# Fitting a helical minibinder to plastocyanin

A β-sheet surface poses a chemical problem: its backbone is largely occupied with its own hydrogen bonds, and its exposed nonpolar side chains lie among polar and acidic ones. A binder must cover the former without stranding the latter away from water. Our target is plastocyanin from Sulfitobacter, and our binder has 94 residues.

Target sequence: MLKYSRKSALAFASALSLLASTAQAEEHVVLVLDGSYFPSLVYASPGDTIVFQNDSDNSQTVSGPEGSWTSGPMSPDAEYSLQLEETTPLTFSGEGSDGEMAEGEISYASAPGASE

Starting binder: SSKKEKLEKILEEFVEKLKNSKSAEEYLEEFRKFIKKLEEKEGELNLPVSTIYNTVMNQVEHFQKKHDIDDFESFSKFFKKPVIPYLKRLIKRQ

Modelled complex:
């Protein structure tokens, strides 16, 4: 009855640690500017988070298509985090103070150079 | 820490060089020099230098699909001005 010995638990824990290292979700910073984003194309995976950071002097709102999600108004220097799911629409947008539309895109390919 | 101070110094030198850039070509030349400095210290600084390079260059490629790269006012709006706070945020999150 010792099939689940300490050696088996260590091997399982070691494998779990390796999986956690290779499967860790990433944060992707997107600056929200007045009428634009940087970067405006985000390479990410489901489970990752996009952190929208308002780096403008104005209130900014970032939303998914047809209002599928929204940050609501972000004052200058505020942040909003969007956790990505497989079903998350792959665009986002917001209107700048001059009526200029900022547009952004998400690609579910791994970002080059982000591999471990 | 000394590591963070080294990064900030390299970034400040890049910012100073950018003040004099007058074209996308000059800007990208200075950006590549900045990346080379980061690569020389990559093991010391623990930065994802290839990710930084790829993010900026992918954004340049994306920009060129919609804009004339010789429109330096637009290029400066989308790259020269925002890349500095972007780099500062990445350094802060290390």
């Amino acid at each position: 009855m010792l099939k689940y010995s300490r050696k088996s638990a260590l091997a399982f824990a070691s494998a779990l640690s390796l999986l956690a290292s290779t499967a860790q979700a990433e944060e992707h910073v997107v600056l929200v500017l007045d009428g634009s984003y940087f970067p405006s194309l985000v390479y990410a995976s489901p489970g990752d988070t996009i952190v929208f950071q308002n780096d403008s002097d104005n209130s900014q709102t970032v939303s998914g298509p047809e209002g599928s999600w929204t940050s609501g108004p972000m004052s200058p220097d505020a942040e909003y985090s969007l956790q990505l799911e497989e079903t998350t629409p792959l665009t986002f947008s917001g209107e700048g103070s001059d009526g200029e539309m900022a547009e952004g895109e998400i690609s579910y390919a791994s970002a080059p150079g982000a591999s471990e | 820490s000394s590591k963070k101070e080294k990064l900030e110094k390299i970034l400040e030198e890049f910012v100073e060089k950018l003040k004099n850039s007058k074209s996308a070509e000059e800007y990208l030349e200075e950006f590549r020099k900045f990346i080379k400095k980061l690569e020389e210290k990559e093991g010391e600084l623990n930065l994802p230098v290839s990710t930084i390079y790829n993010t900026v260059m992918n954004q340049v490629e994306h920009f060129q699909k919609k804009h004339d790269i010789d429109d330096f006012e637009s290029f400066s709006k989308f790259f020269k001005k925002p890349v500095i706070p972007y780099l500062k945020r990445l350094i802060k999150r290390q």

All structures and binding effects here come from computation, not measurement. Each design is compared with its parent, the best design so far. Mutated residues always belong to the binder, and their contact partners to the target.

## 1. Tyrosine 86 to isoleucine

Tyr86, on binder helix 4, rests against the target's Phe38 and Pro39. Changing it to isoleucine is predicted to be very harmful, and no reliable binding mode emerges. A short, branched side chain probably cannot cover this patch as a ring does.

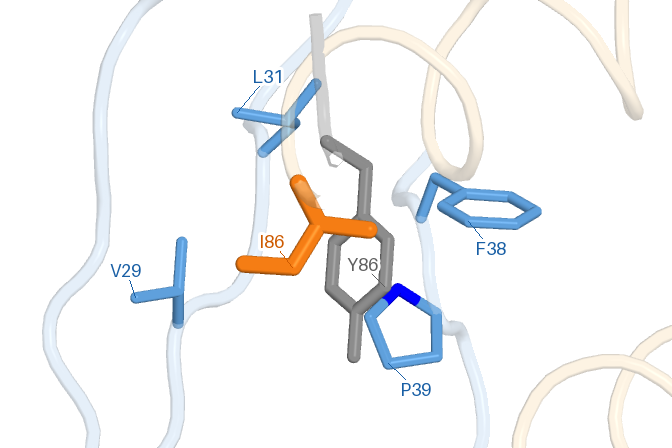
Tyrosine 86 to isoleucine near Val29, Leu31, Phe38 and Pro39, with the old side chain gray, the new one orange and target residues blue. Each close-up shows one of several predicted models, with close polar atoms joined by dashes; only those that persist from model to model count as bonds in the text.

## 2. Valine 56 to arginine, phenylalanine 78 to tyrosine, proline 82 to alanine

Val56 on helix 3 grazes Phe38. On helix 4, Phe78 grazes Ser36 and Phe38, while Pro82 lies against Phe38. This design ranks far worse and cannot be placed confidently on the target. The surroundings of Phe38 may be sensitive, but no single mutation can be blamed.

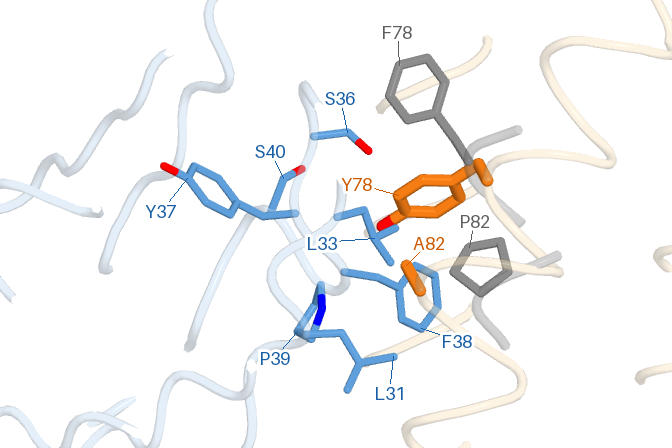
Proline 82 to alanine and phenylalanine 78 to tyrosine, with Leu33, Ser36 and Phe38.

## 3. Tyrosine 86 to tryptophan

The parent still has Tyr86 against Phe38 and Pro39. Tryptophan here is predicted to be very helpful, and this design becomes the parent.

The binder shifts, and Trp86 contacts Val29, Leu31 and Phe38 while hydrogen bonding to the Val29 backbone. Arg89 also reaches Asp55. The indole probably suits this site because it combines a broad nonpolar face with an NH donor, both of which isoleucine lacks.

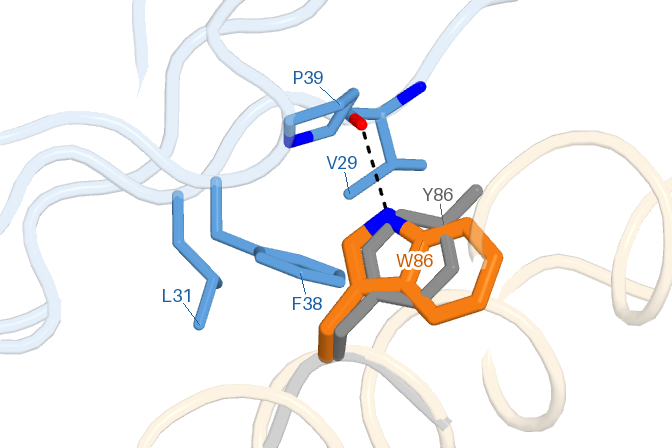
Tyrosine 86 to tryptophan, with Val29, Leu31, Phe38 and Pro39.

## 4. Glutamine 59 to glutamate, histidine 62 to leucine, proline 82 to lysine

On helix 3, Gln59 lies along Phe38, Pro39 and Ser40, hydrogen bonding to the side chain and backbone of Ser40, and His62 touches Leu41. Pro82 now meets Leu33 and Phe38. The combination ranks far better, so all three mutations are carried forward.

Glu59 keeps the glutamine's contacts and adds a hydrogen bond to the Leu41 backbone. Leu62 only brushes Ser40 and Leu41, and Lys82 keeps the proline's partners. As the binder shifts, Phe78 leaves Ser36 and settles on Phe38, while the Asn58 contact with Tyr43 and the Lys77 salt bridge to Glu100 disappear. A carboxylate is well suited to accepting hydrogen bonds from a loop's NH groups, but the gain belongs to the set.

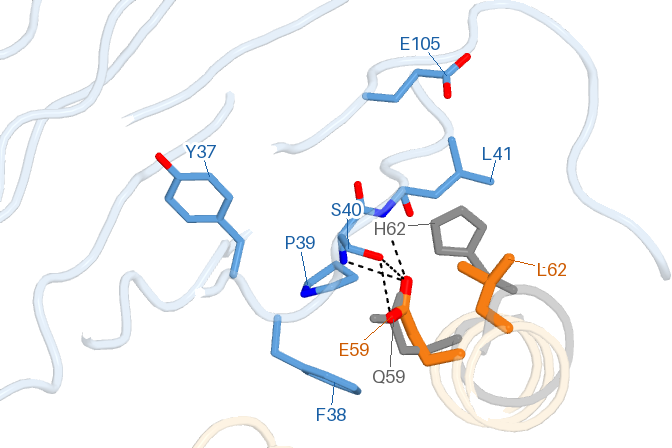
Glutamine 59 to glutamate and histidine 62 to leucine, with Phe38, Pro39, Ser40 and Leu41.

## 5. Glutamate 59 to valine, valine 83 to tryptophan, arginine 89 to tyrosine

Glu59 holds the Ser40 loop, and Val83 touches Phe38. Arg89 lies over Leu31 and Gln53 and forms a salt bridge with Asp77. Together the mutations are predicted to be very harmful, leaving no dependable model of the complex. Lost hydrogen bonds, a lost charge pair or crowding by tryptophan could each contribute.

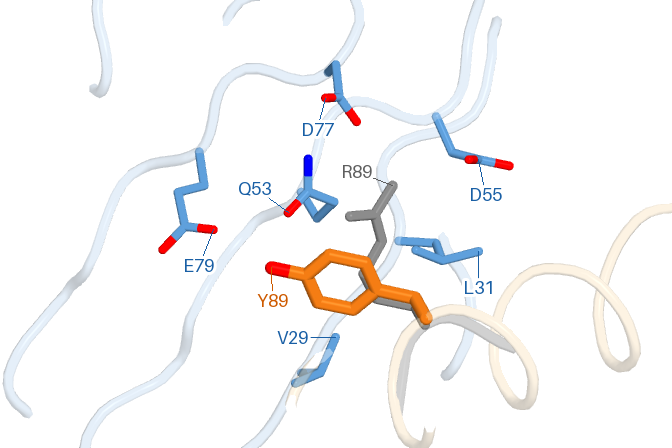
Arginine 89 to tyrosine, with Leu31, Gln53 and Asp77.

## 6. Lysine 81 to tyrosine, lysine 82 to tyrosine, arginine 93 to methionine

Lys81 skims Leu33, and Lys82 contacts Leu33 and Phe38. Near the end of helix 4, Arg93 touches Val29 and pairs with Glu27 and Glu79. The design ranks far worse.

Tyr81 finds no steady partner, and Tyr82 keeps the lysine's contacts. Met93 touches Glu27 and Val29 but cannot form salt bridges, and Glu59 fits less closely against Ser40. New contacts elsewhere, including Pro48 with Glu26, do not compensate. The missing charge at 93 is a plausible cause, though it is not isolated.

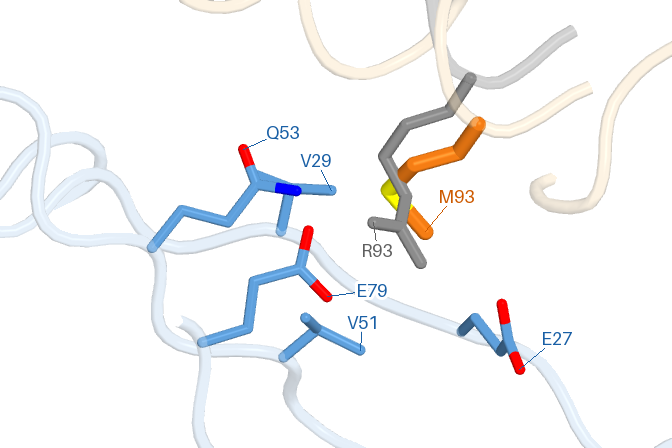
Arginine 93 to methionine, with Glu27, Val29 and Glu79.

## 7. Glutamate 59 to aspartate, leucine 62 to lysine, arginine 93 to lysine

Glu59 bonds to Ser40 and Leu41, Leu62 brushes the same residues, and Arg93 bridges Glu27 and Glu79. These mutations are predicted to do substantial harm.

The shorter Asp59 loses Pro39 and the Leu41 hydrogen bond, although Lys62 bonds to Ser40. Lys93 keeps Glu79 but loses Glu27, and Arg89 lets go of Asp77. Charge is conserved at 59 and 93, so reach and geometry may matter as well.

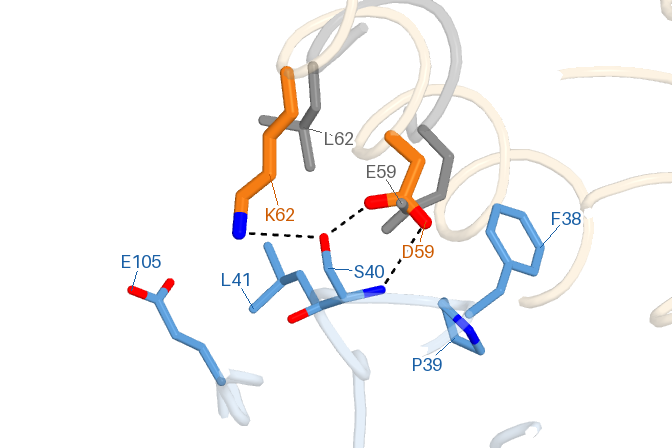
Glutamate 59 to aspartate and leucine 62 to lysine, with Pro39, Ser40 and Leu41.

## 8. Arginine 93 to proline

Arg93, with its salt bridges and Val29 contact, now changes alone. The result ranks far worse. Pro93 makes no lasting contact, and Arg89 slips off Gln53. Losing the charge pairs probably matters, as it may with methionine and lysine, but proline could also distort the helix end.

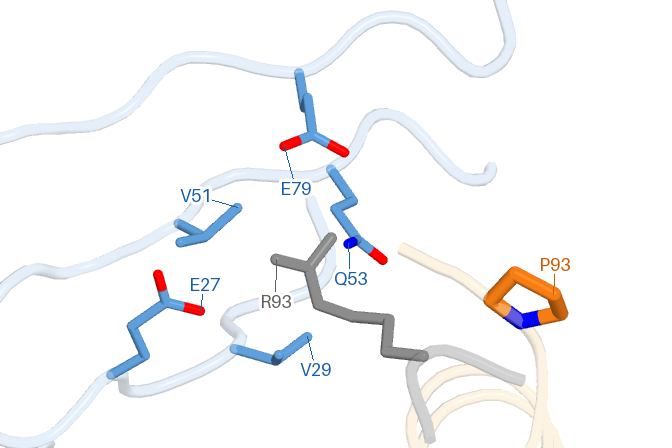
Arginine 93 to proline, with Glu27, Val29 and Glu79.

## 9. Proline 85 to arginine

Pro85 on helix 4 makes only glancing contact with Leu31 and Asp55. Arginine in its place is predicted to be harmful. Yet Arg85 lies against both residues, forming a salt bridge with Asp55 and a hydrogen bond to its backbone. These contacts do not explain the result; perhaps proline's rigidity helps shape the helix.

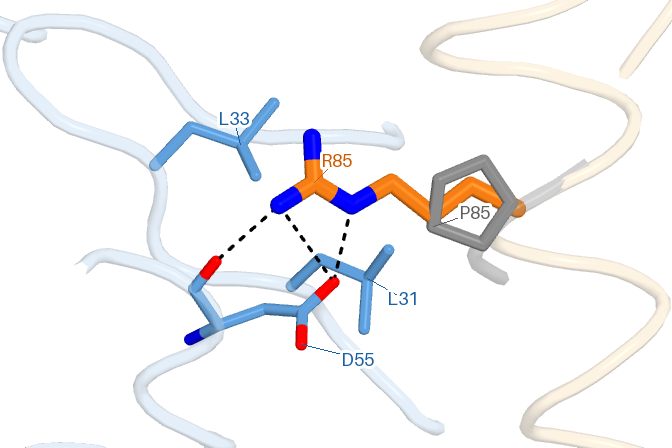
Proline 85 to arginine, with Leu31, Leu33 and Asp55.

## 10. Asparagine 58 to tyrosine, lysine 82 to isoleucine, arginine 89 to histidine

Asn58 on helix 3 touches Pro112, Lys82 touches Leu33 and Phe38, and Arg89 reaches across Leu31 and Gln53 to Asp77. This design ranks far below the parent.

Tyr58 contacts Leu41 instead, Ile82 keeps the same partners, and Arg93 picks up Val51. His89 retains Leu31 and Gln53 but loses the salt bridge. Histidine is shorter and usually neutral, which may account for part of the drop.

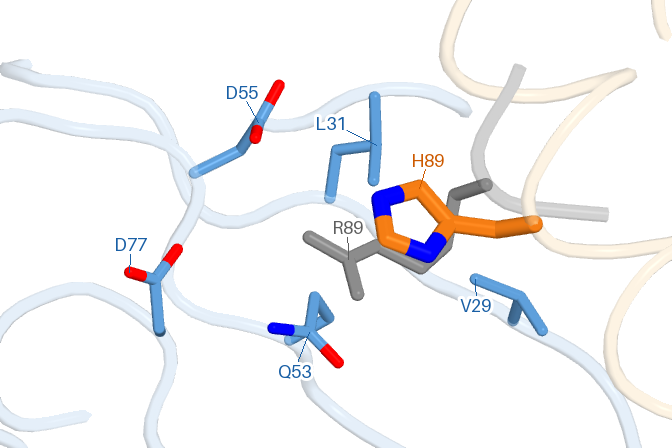
Arginine 89 to histidine, with Leu31, Gln53 and Asp77.

## 11. Glutamate 59 to leucine

In the parent, Glu59 lies along Phe38 and Pro39 and bonds to Ser40 and Leu41. Leucine is predicted to be very harmful, and the binder's placement becomes uncertain. Leucine has comparable bulk but no hydrogen-bonding group, suggesting that shape alone does not satisfy this loop.

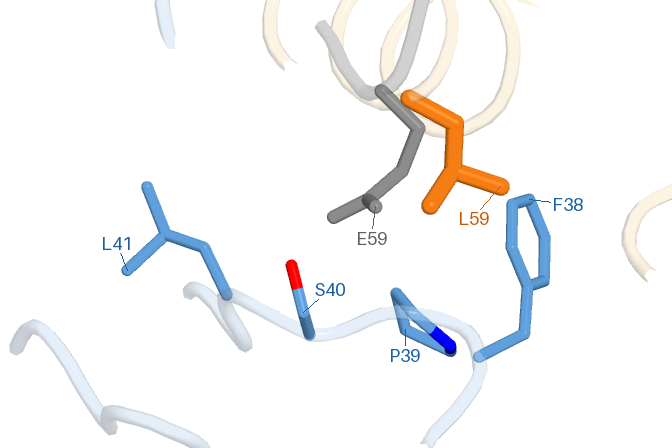
Glutamate 59 to leucine, with Phe38, Pro39, Ser40 and Leu41.

## 12. Leucine 90 to glutamate

Leu90, one helical turn beyond Trp86, rests on Val29. With glutamate there, the design ranks far worse. Glu90 scarcely meets Val29, and Arg93 loses its bridge to Glu79. A carboxylate probably fits poorly against a nonpolar side chain with target acids nearby.

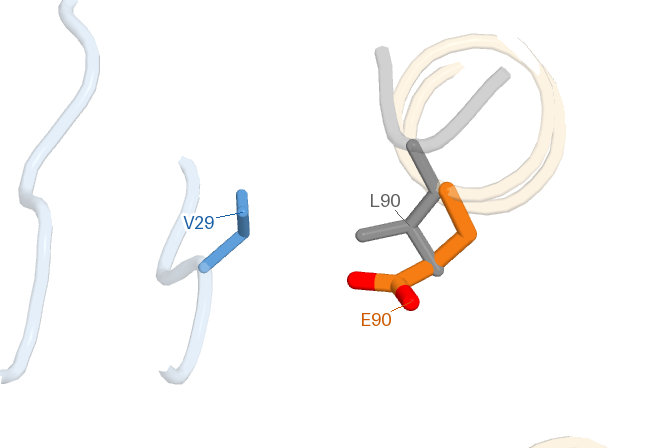
Leucine 90 to glutamate, with Val29.

## 13. Glutamate 59 to arginine

Glu59 hydrogen bonds to the backbone of Ser40 and Leu41. Reversing its charge is predicted to be very harmful, with no trustworthy arrangement of the complex. Arginine donates hydrogen bonds, whereas glutamine and glutamate can accept them. The loop appears to want an acceptor and, judging tentatively from aspartate, one with enough reach.

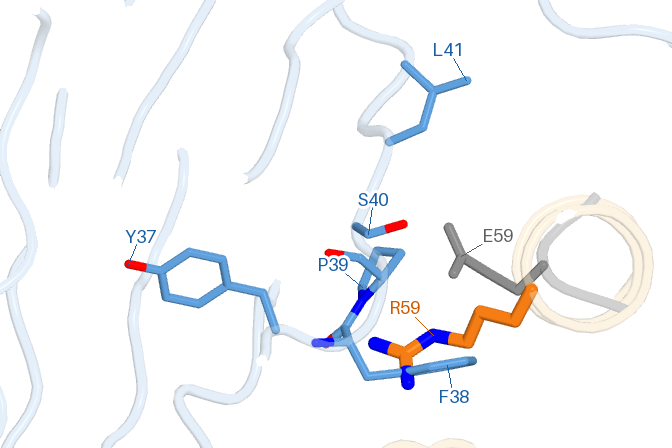
Glutamate 59 to arginine, with Phe38, Pro39, Ser40 and Leu41.

## 14. Lysine 82 to tyrosine, proline 85 to lysine, arginine 89 to histidine

Lys82 contacts Leu33 and Phe38, Pro85 grazes Leu31 and Asp55, and Arg89 pairs with Asp77. The design ranks worse.

Tyr82 keeps its partners, Lys85 forms a salt bridge with Asp55, and His89 hydrogen bonds to Gln53 but loses Asp77. The binder shifts, bringing Leu47 and Pro48 against Glu26. Again a bridge to Asp55 comes without an overall gain, though the individual effects cannot be separated.

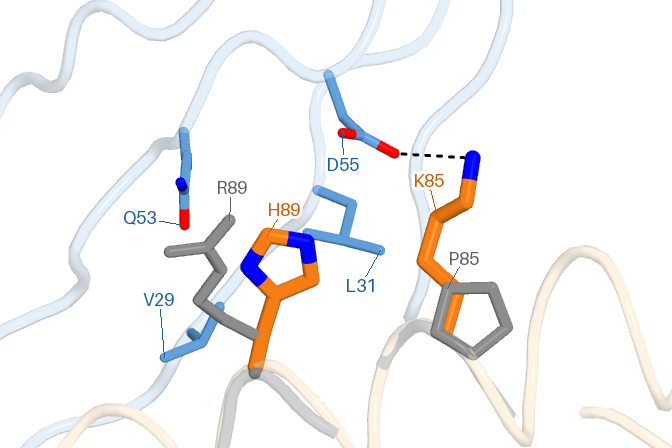
Arginine 89 to histidine and proline 85 to lysine, with Leu31, Gln53 and Asp55.

## 15. Leucine 90 to glycine

Leu90 covers Val29 in the parent. Removing its side chain is predicted to do great harm, and Gly90 has no steady target contact. Together with glutamate, this suggests that nonpolar bulk matters here, although glycine may also loosen the helix.

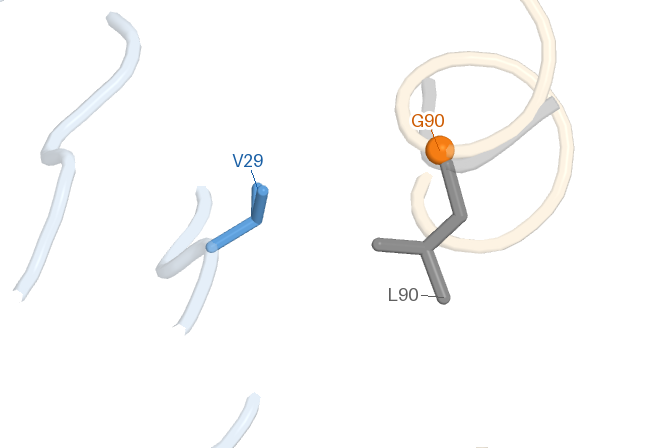
Leucine 90 to glycine, with Val29.

## 16. Isoleucine 35 to leucine, glutamate 42 to valine, phenylalanine 78 to tryptophan

Ile35 and Glu42, on helix 2, make no steady contact with the target, while Phe78 rests against Phe38. This combination ranks worse.

Leu35 and Val42 also stay clear of the target, and Trp78 only skims Phe38. The binder shifts, bringing Leu47 and Pro48 to Glu26 and loosening Glu59 against Ser40. The larger ring may fit poorly, but the helix 2 mutations could also act indirectly.

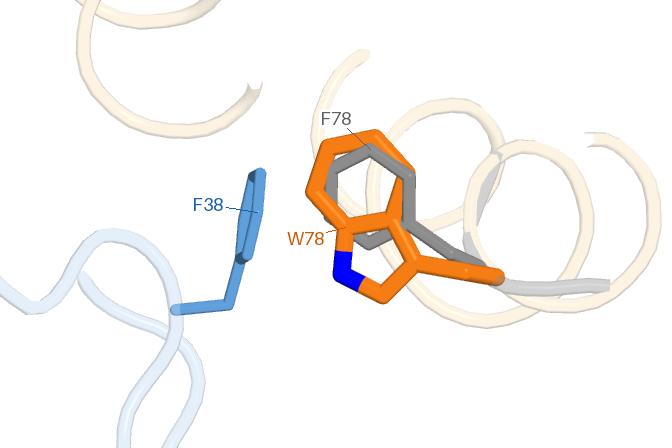
Phenylalanine 78 to tryptophan, with Phe38.

## What this target wants

Design 4 is the best overall. It carries Glu59, Leu62, Lys82 and Trp86, ranks far better than the start, and has a confidently predicted interface.

Final binder: SSKKEKLEKILEEFVEKLKNSKSAEEYLEEFRKFIKKLEEKEGELNLPVSTIYNTVMNEVELFQKKHDIDDFESFSKFFKKKVIPWLKRLIKRQ

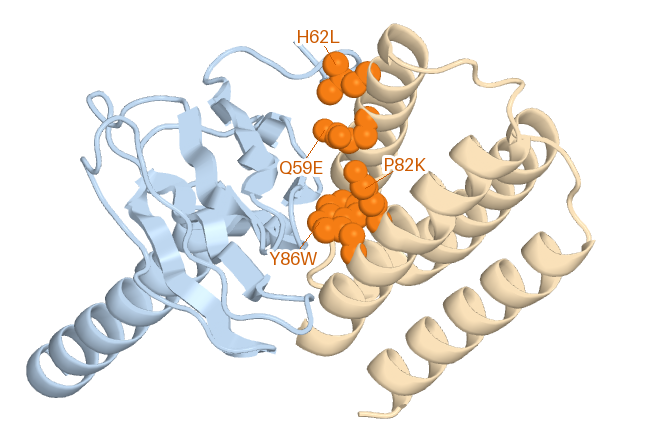
The final complex, with the target pale blue, the binder pale orange and side chains that differ from the start as orange spheres.

The predictions favor a nonpolar center on helix 4. Tryptophan at 86 covers the target's Val29, Leu31, Phe38 and Pro39 and bonds to its backbone. Leucine at 90 adds cover over Val29, while Phe78, Lys82 and Val83 gather around Phe38.

Around that center, they favor well-placed polar groups: an acceptor such as glutamate at 59 for the Ser40 loop, arginine at 93 for Glu27 and Glu79, and probably arginine at 89 for Asp77. The preferences at 62, 78, 82, 83 and 89 are less certain, since none changes alone.

They disfavor a small aliphatic residue at 86, a nonpolar or positive one at 59, an acid or glycine at 90, and proline at 93. They also favor keeping Pro85 over a basic replacement, a reminder that an added salt bridge need not improve predicted binding.